The target is a bacterial AMP-activated protein kinase glycogen-binding domain-containing protein.

Target sequence: MKKSDSNKKKSVEFRLQAEPGKNIFVAGTFNNWNPIKMKQTDKGGGLYTITFHLPPGSHEYKFVVDDDWQIDSKNPETVQNAFGSMNSIVTL

Starting nanobody, numbered sequentially along its chain: EVQLQESGGGLVQAGGSLRLSCAASGSPVSDYEVGWYRQAPGKQREVVAVIYVVGVKRYVDSVKGRFTISRDNAKNTVYLQMNSLKPEDTAVYYCNVGDWRNPEIDEWGKGTLVTVSS

The predicted pose of the binder on its target:
């Protein structure tokens, strides 16, 4: 049996706590850095989430809160970017 | 298929302002991510600002609070308002159009020179 399971896409949930009513996006290597709106999932409690199915490997990302590009504060792994700051990175 | 013409460059004193224009033809600018880049002599081209299709904006840290990117769909033009200019901002400024769904779309203008005197 081949070991193709290591290439299988995995479900990844990005989560951000922010003030309710803000415009919250995620952008990363998986969407060519084009921001995609996150959904508020706790009925006004300020939790925003989005799920992607991503292949194995490293995936860089940032959150955007009303044009403010932020790393994921719950993820210690970062790499430099071309904008003079850092991207968050997740490895699957 | 989309063509870009930059304008608005010139010589300005430190602390001054300029507005660069990137006029597009062939397609609406609102369909694309549009960026301003700059290249100083002897340096690599670097990103300055990007406006995405959804209207989110992004700036390199060195220009935050001084530069503003904007889009005027009626004139099919993207602007870079540059305030509080510094000699370090001296460069040729280029406009770029990209489309994340069509990576072959990567169109550049010919550039406009900005010189900031001390």
């Amino acid at each position: 049996m081949k070991k193709s399971d290591s290439n299988k896409k995995k479900s990844v949930e990005f989560r951000l706590q922010a003030e309710p009513g803000k415009n919250i996006f995620v952008a990363g290597t998986f969407n060519n850095w084009n921001p995609i709106k996150m959904k508020q999932t706790d009925k006004g409690g300020g939790l925003y989430t989005i799920t992607f199915h991503l292949p194995p490997g490293s995936h860089e990302y940032k959150f955007v809160v009303d044009d403010d590009w932020q790393i994921d504060s719950k993820n210690p792994e970062t790499v430099q970017n071309a904008f003079g700051s850092m991207n968050s990175i997740v490895t699957l | 298929e989309v063509q870009l013409q930059e304008s608005g460059g010139g010589l300005v004193q430190a602390g001054g302002s300029l507005r660069l224009s990137c006029a597009a033809s062939g397609s609406p600018v609102s369909d694309y991510e549009v960026g301003w880049y700059r290249q100083a002599p002897g340096k690599q081209r670097e990103v300055v600002a990007v406006i995405y299709v959804v209207g989110v904006k992004r700036y390199v840290d060195s220009v935050k609070g001084r530069f503003t990117i904007s889009r005027d769909n009626a004139k099919n033009t993207v602007y870079l308002q540059m305030n509080s200019l510094k000699p370090e901002d001296t460069a040729v400024y280029y406009c770029n159009v990209g489309d994340w769904r069509n990576p072959e779309i990567d169109e550049w203008g010919k550039g406009t020179l900005v010189t900031v005197s001390s």

All structures here are computed, and every binding outcome is a prediction drawn from them, not a measurement.

What does p.Val54Ser + p.Arg101Leu + p.Glu104Asp do to the nanobody?

Computed binding goes down, so the starting design remains the incumbent. CDR2 residue 54 only grazes target Phe25 and Pro35, as valine or serine, and CDR3 positions 101 and 104 make no lasting contact. Binder Trp100 gains packing against target Asn31 and Asn32, so the contacts leave the loss unexplained.

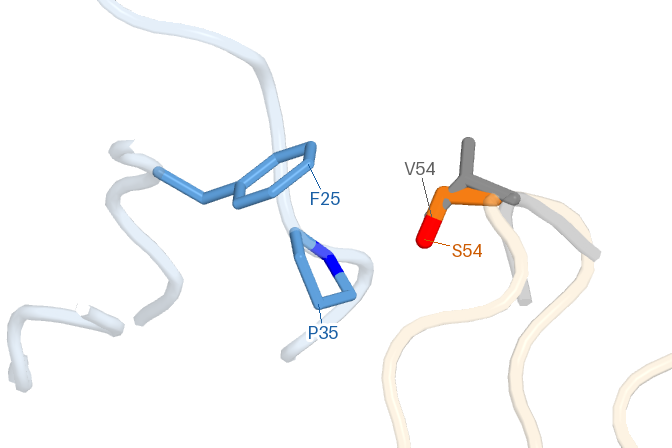
Close-up of p.Val54Ser, with the old side chain gray, the new one orange, and target Phe25 and Pro35 blue. These views use one predicted model apiece and draw its polar contacts as dashes; the text follows the consensus of the predictions, so the two can differ.

How does p.Tyr52Ile fare in CDR2?

It scores far below the incumbent. The tyrosine rests against target Pro35 and Trp69, whereas the mutant cannot be placed reliably. A branched aliphatic side chain probably cannot replace a flat aromatic face against these rings.

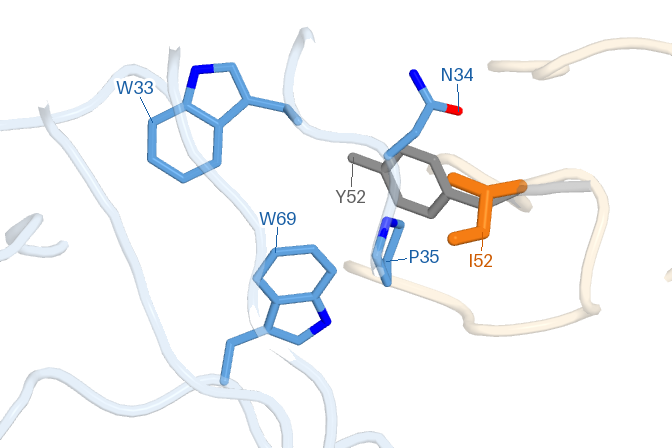
The p.Tyr52Ile mutant laid onto the earlier pose, with target Trp33, Asn34, Pro35 and Trp69.

What happens with p.Val50Ala, also in CDR2?

The mutant is predicted to bind worse. Valine sits against target Phe83, and alanine loses that contact. Binder Trp100 picks up packing with target Asn32, apparently too little to replace the hydrophobic cover.

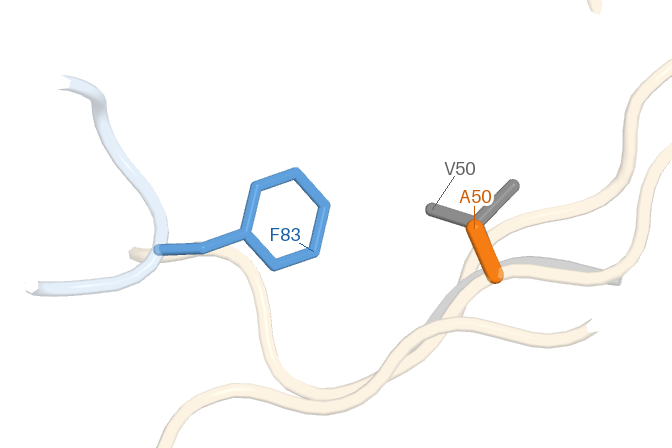
Close-up of p.Val50Ala with target Phe83.

And p.Arg58Tyr, farther along CDR2?

The predicted loss is large. Arginine lies against target Trp69 and Phe83, though near the like charge of target Lys62. Tyrosine removes that charge but yields no dependable pose; its rigid ring may fit poorly here.

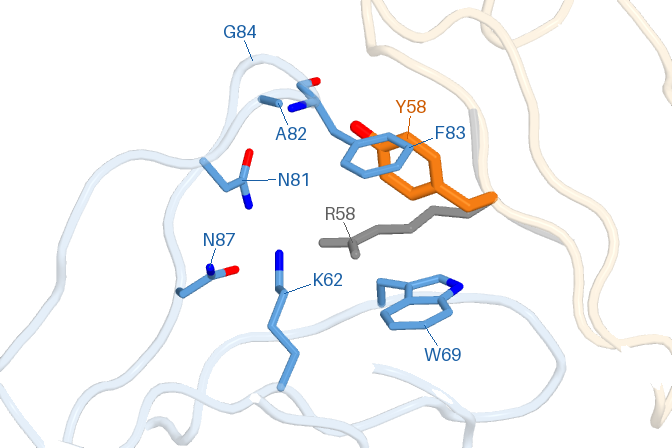
The p.Arg58Tyr mutant laid onto the earlier pose, with target residues including Lys62, Trp69 and Phe83.

What comes of p.Asp106Asn in CDR3?

Computed binding goes up, and this mutant becomes the incumbent. The substitution removes a negative charge while keeping a similar shape. Neither residue steadily touches the target, so no direct contact accounts for the gain.

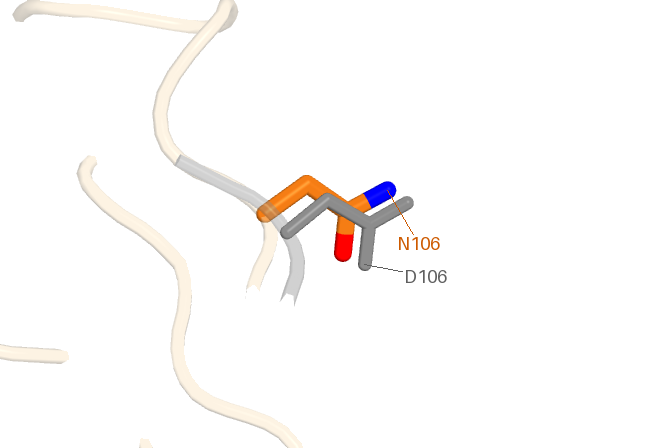
Close-up of p.Asp106Asn, with no target residue near enough to draw.

What about the reverse chemistry nearby, p.Asn102Asp?

It scores above the incumbent and is carried forward with Asn106. This CDR3 position also lacks a stable contact before and after. Since removing and adding a negative charge have each helped, net charge alone is an unlikely explanation.

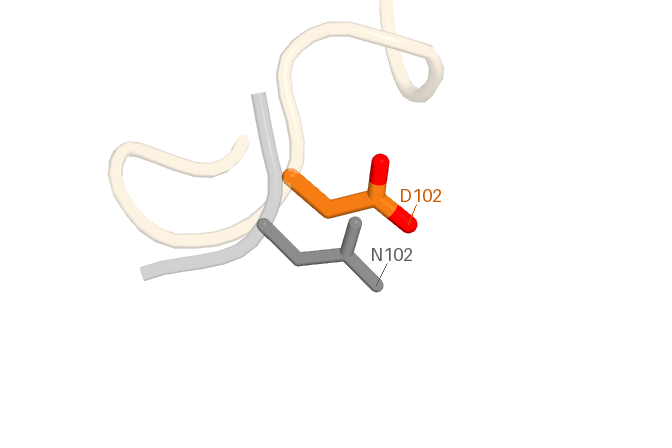
Close-up of p.Asn102Asp, with no target residue within drawing range.

How does p.Arg58Gln compare?

Computed binding is about unchanged, and the incumbent keeps arginine. Glutamine preserves the packing with target Trp69 and Phe83 without putting a positive charge near Lys62. Binder Val54 and Val56 also gain contact with target Pro35 and Val64, respectively, yet no clear advantage follows.

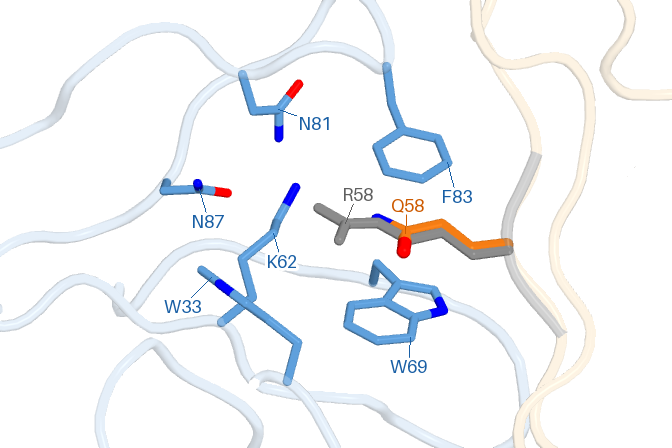
Close-up of p.Arg58Gln among target residues including Lys62, Trp69 and Phe83.

What is the effect of p.Tyr52Lys?

The mutant is predicted to bind far worse, and no reliable pose emerges. Lysine puts a flexible, charged chain where tyrosine meets target Pro35 and Trp69, again suggesting that this patch prefers a ring.

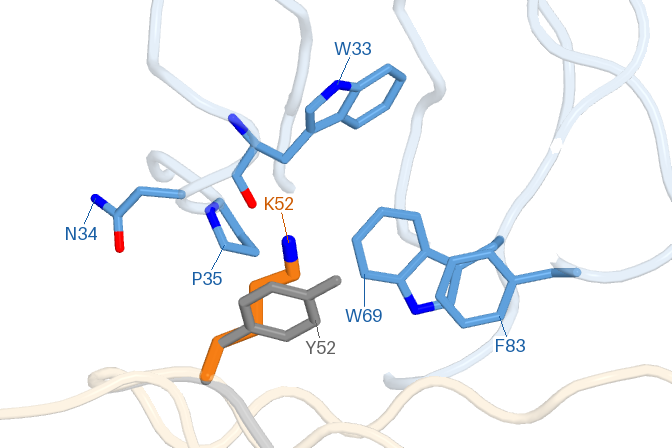
The p.Tyr52Lys mutant laid onto the earlier pose, with target residues including Pro35 and Trp69.

What does p.Glu104Asp do on its own?

It scores level with the incumbent and is not kept. Neither the longer nor the shorter acid holds a target contact. This hints that the first mutant's loss involves its other substitutions, although the background now differs.

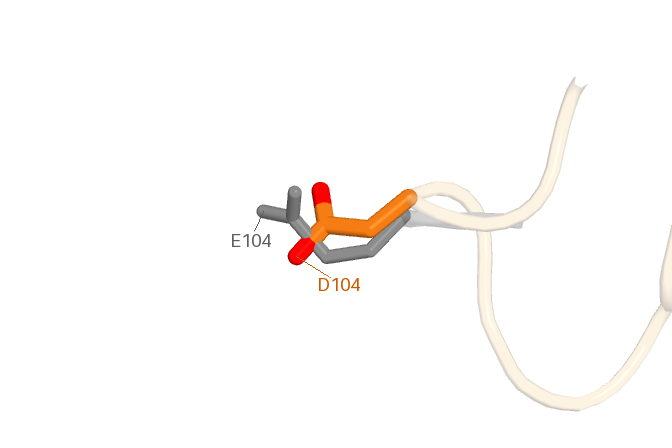
Close-up of p.Glu104Asp, with no target residue close enough to show.

Where does p.Arg58Lys land?

Computed binding goes down sharply. Arginine's packing with target Trp69 and Phe83 gives way to an uncertain pose. Both side chains are positive, so repulsion from target Lys62 cannot be the whole story. The flat, hydrogen-bonding ends of arginine and glutamine may suit this site better than lysine's ammonium or tyrosine's bulky ring.

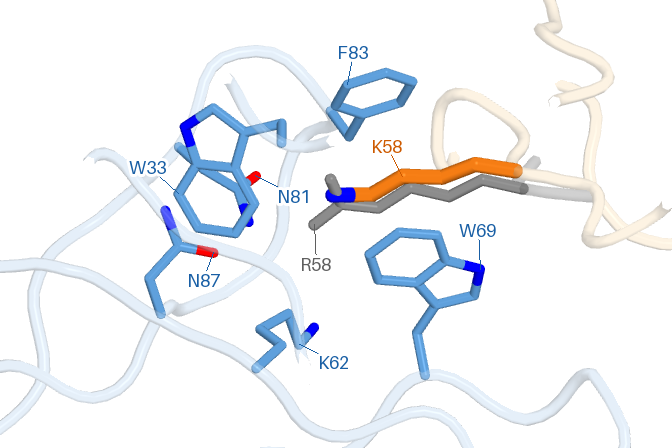
Close-up of p.Arg58Lys with target residues including Lys62, Trp69 and Phe83.

How does the nanobody respond to p.Tyr52Trp?

There is a predicted loss, milder than with isoleucine or lysine. Tryptophan retains the contacts with target Pro35 and Trp69 and adds a hydrogen bond to the backbone of target Trp33. An aromatic ring seems to preserve the pose, but the larger one may fit less comfortably despite the extra bond.

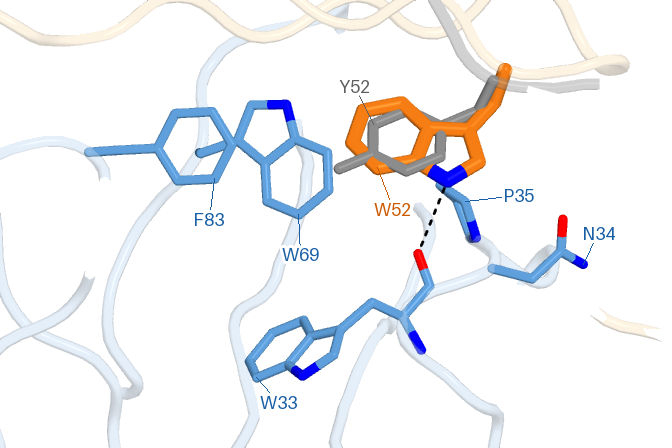
Close-up of p.Tyr52Trp with target residues including Trp33, Pro35 and Trp69.

What follows from p.Glu33Arg + p.Arg58Gln + p.Gly98Ile?

This mutant is predicted to bind better, and all three substitutions enter the incumbent. In CDR1, Glu33 brushes target Asn32 and Asn34, while Arg33 brushes target Asn32 and Trp33. Binder Gln58 again keeps its packing and removes the like charge beside target Lys62. In CDR3, position 98 makes no lasting contact either way, but Pro103 now settles against target Asn32. Because p.Arg58Gln alone is neutral, the gain probably needs at least one of its companions, though neither is isolated.

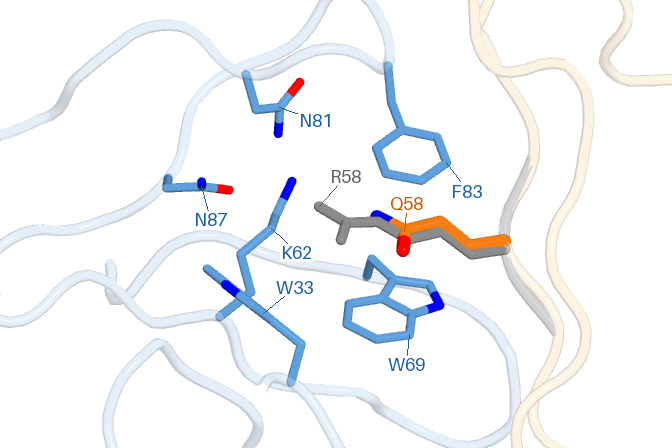
Close-up of p.Arg58Gln in the triple mutant, with target residues including Lys62, Trp69 and Phe83.

What does p.Pro103Leu change?

Computed binding stays about the same, so proline remains. Both residues lean on target Asn32, suggesting that this CDR3 contact does not require proline's ring.

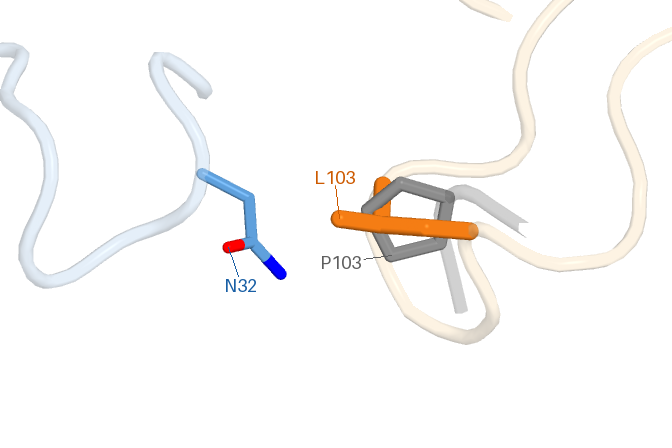
Close-up of p.Pro103Leu beside target Asn32.

How does p.Tyr52Ile + p.Tyr59Met + p.Trp100Val turn out?

It scores far below the incumbent, with no trustworthy pose. In the incumbent, Tyr52 meets target Pro35 and Trp69, Tyr59 skims target Phe83, and Trp100 rests on target Asn34 and has a backbone hydrogen bond with Asn32. The earlier result for p.Tyr52Ile suggests it could suffice for this loss, leaving the other two effects unknown.

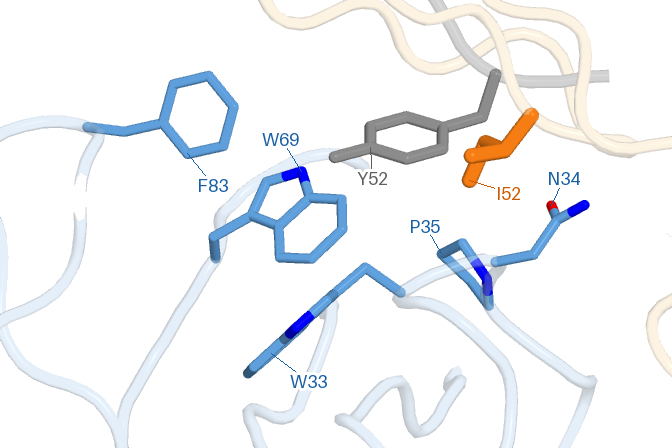
Close-up of p.Tyr52Ile from the triple mutant, with target residues including Pro35 and Trp69.

And p.Tyr59Asn by itself?

It is predicted to bind about as well, and the incumbent stands. Either side chain at this CDR2 position only skims target Phe83, which may be why this tyrosine is more replaceable than binder Tyr52.

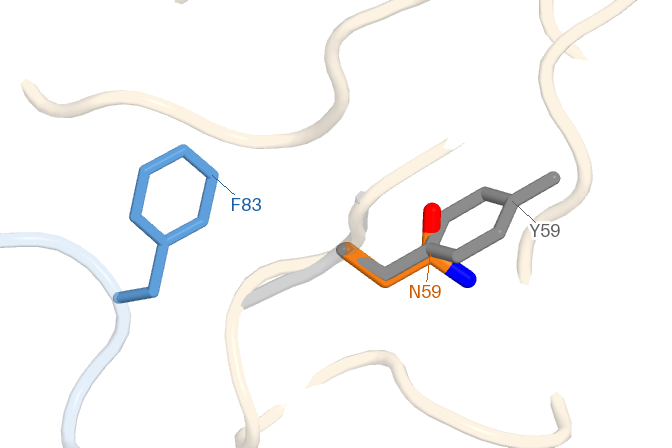
Close-up of p.Tyr59Asn near target Phe83.

What is the result of p.Tyr52Ser + p.Gly55Ser + p.Arg101Ser?

A large predicted loss follows, and the mutant's placement is unresolved. Beforehand, binder Gly55 and Arg101 have just glancing contact with target Asp67 and Asn32, respectively. Losing the Tyr52 ring from target Pro35 and Trp69 is a plausible cause, but the three effects cannot be separated.

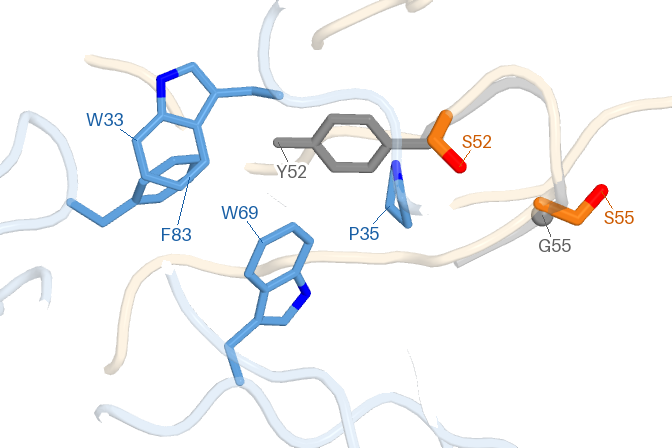
Close-up of p.Tyr52Ser + p.Gly55Ser with target Trp33, Pro35, Trp69 and Phe83.

What happens with p.Pro103Trp?

Computed binding goes down. Tryptophan lies against target Asn32 just as proline and leucine do, so the contacts do not distinguish them. Its bulk may be harder for the loop to accommodate.

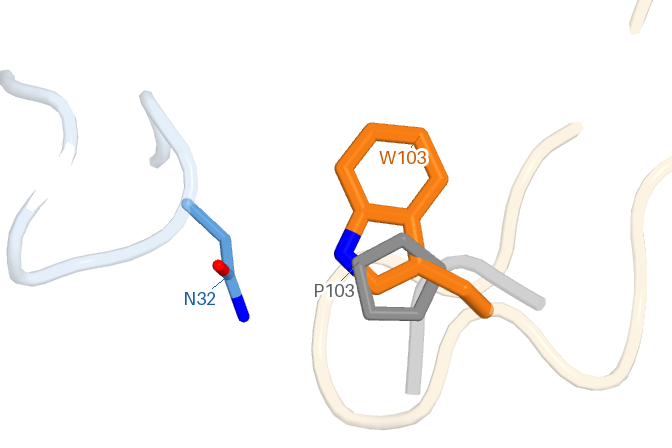
Close-up of p.Pro103Trp beside target Asn32.

Which design comes out best overall?

It carries p.Glu33Arg + p.Arg58Gln + p.Gly98Ile + p.Asn102Asp + p.Asp106Asn. It is predicted to bind far better than the start, with a confidently modelled interface.

Final sequence: EVQLQESGGGLVQAGGSLRLSCAASGSPVSDYRVGWYRQAPGKQREVVAVIYVVGVKQYVDSVKGRFTISRDNAKNTVYLQMNSLKPEDTAVYYCNVIDWRDPEINEWGKGTLVTVSS

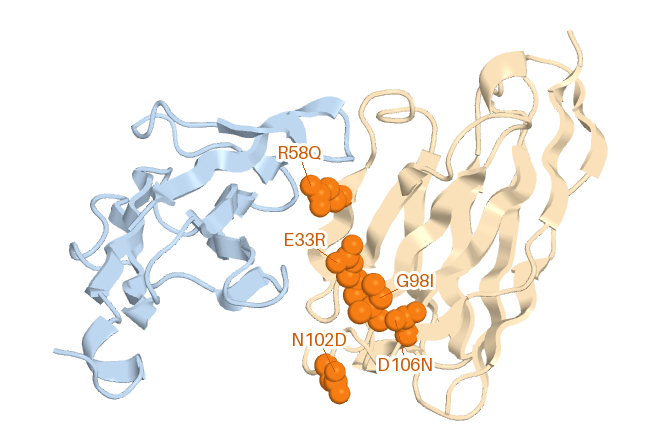
The whole final complex, with the target pale blue, the binder pale orange, and side chains that differ from the start as orange spheres.

What does this target want from a binder?

The predictions favor hydrophobic and aromatic cover of target Pro35, Trp69 and Phe83 by CDR2 and the adjoining framework. Binder Val47, Val50 and Val60 gather around Phe83, while Val56 reaches target Phe25, Pro35, Val64 and Trp69. Backbone hydrogen bonds link binder Lys57 to target Asp67 and Trp69, and binder Asp61 to target Phe83. In CDR3, Trp100 and Pro103 meet the target loop bearing Asn32 and Asn34.

Among the binder residues tried, the predictions prefer tyrosine at 52, valine at 50, glutamine or arginine at 58, and proline or leucine at 103. They also favor Asp102, Asn106 and the combination of Arg33, Gln58 and Ile98, for reasons the contacts largely leave open. They argue against losing the ring at 52 or placing lysine or tyrosine at 58, and less strongly against alanine at 50 or tryptophan at 52 or 103.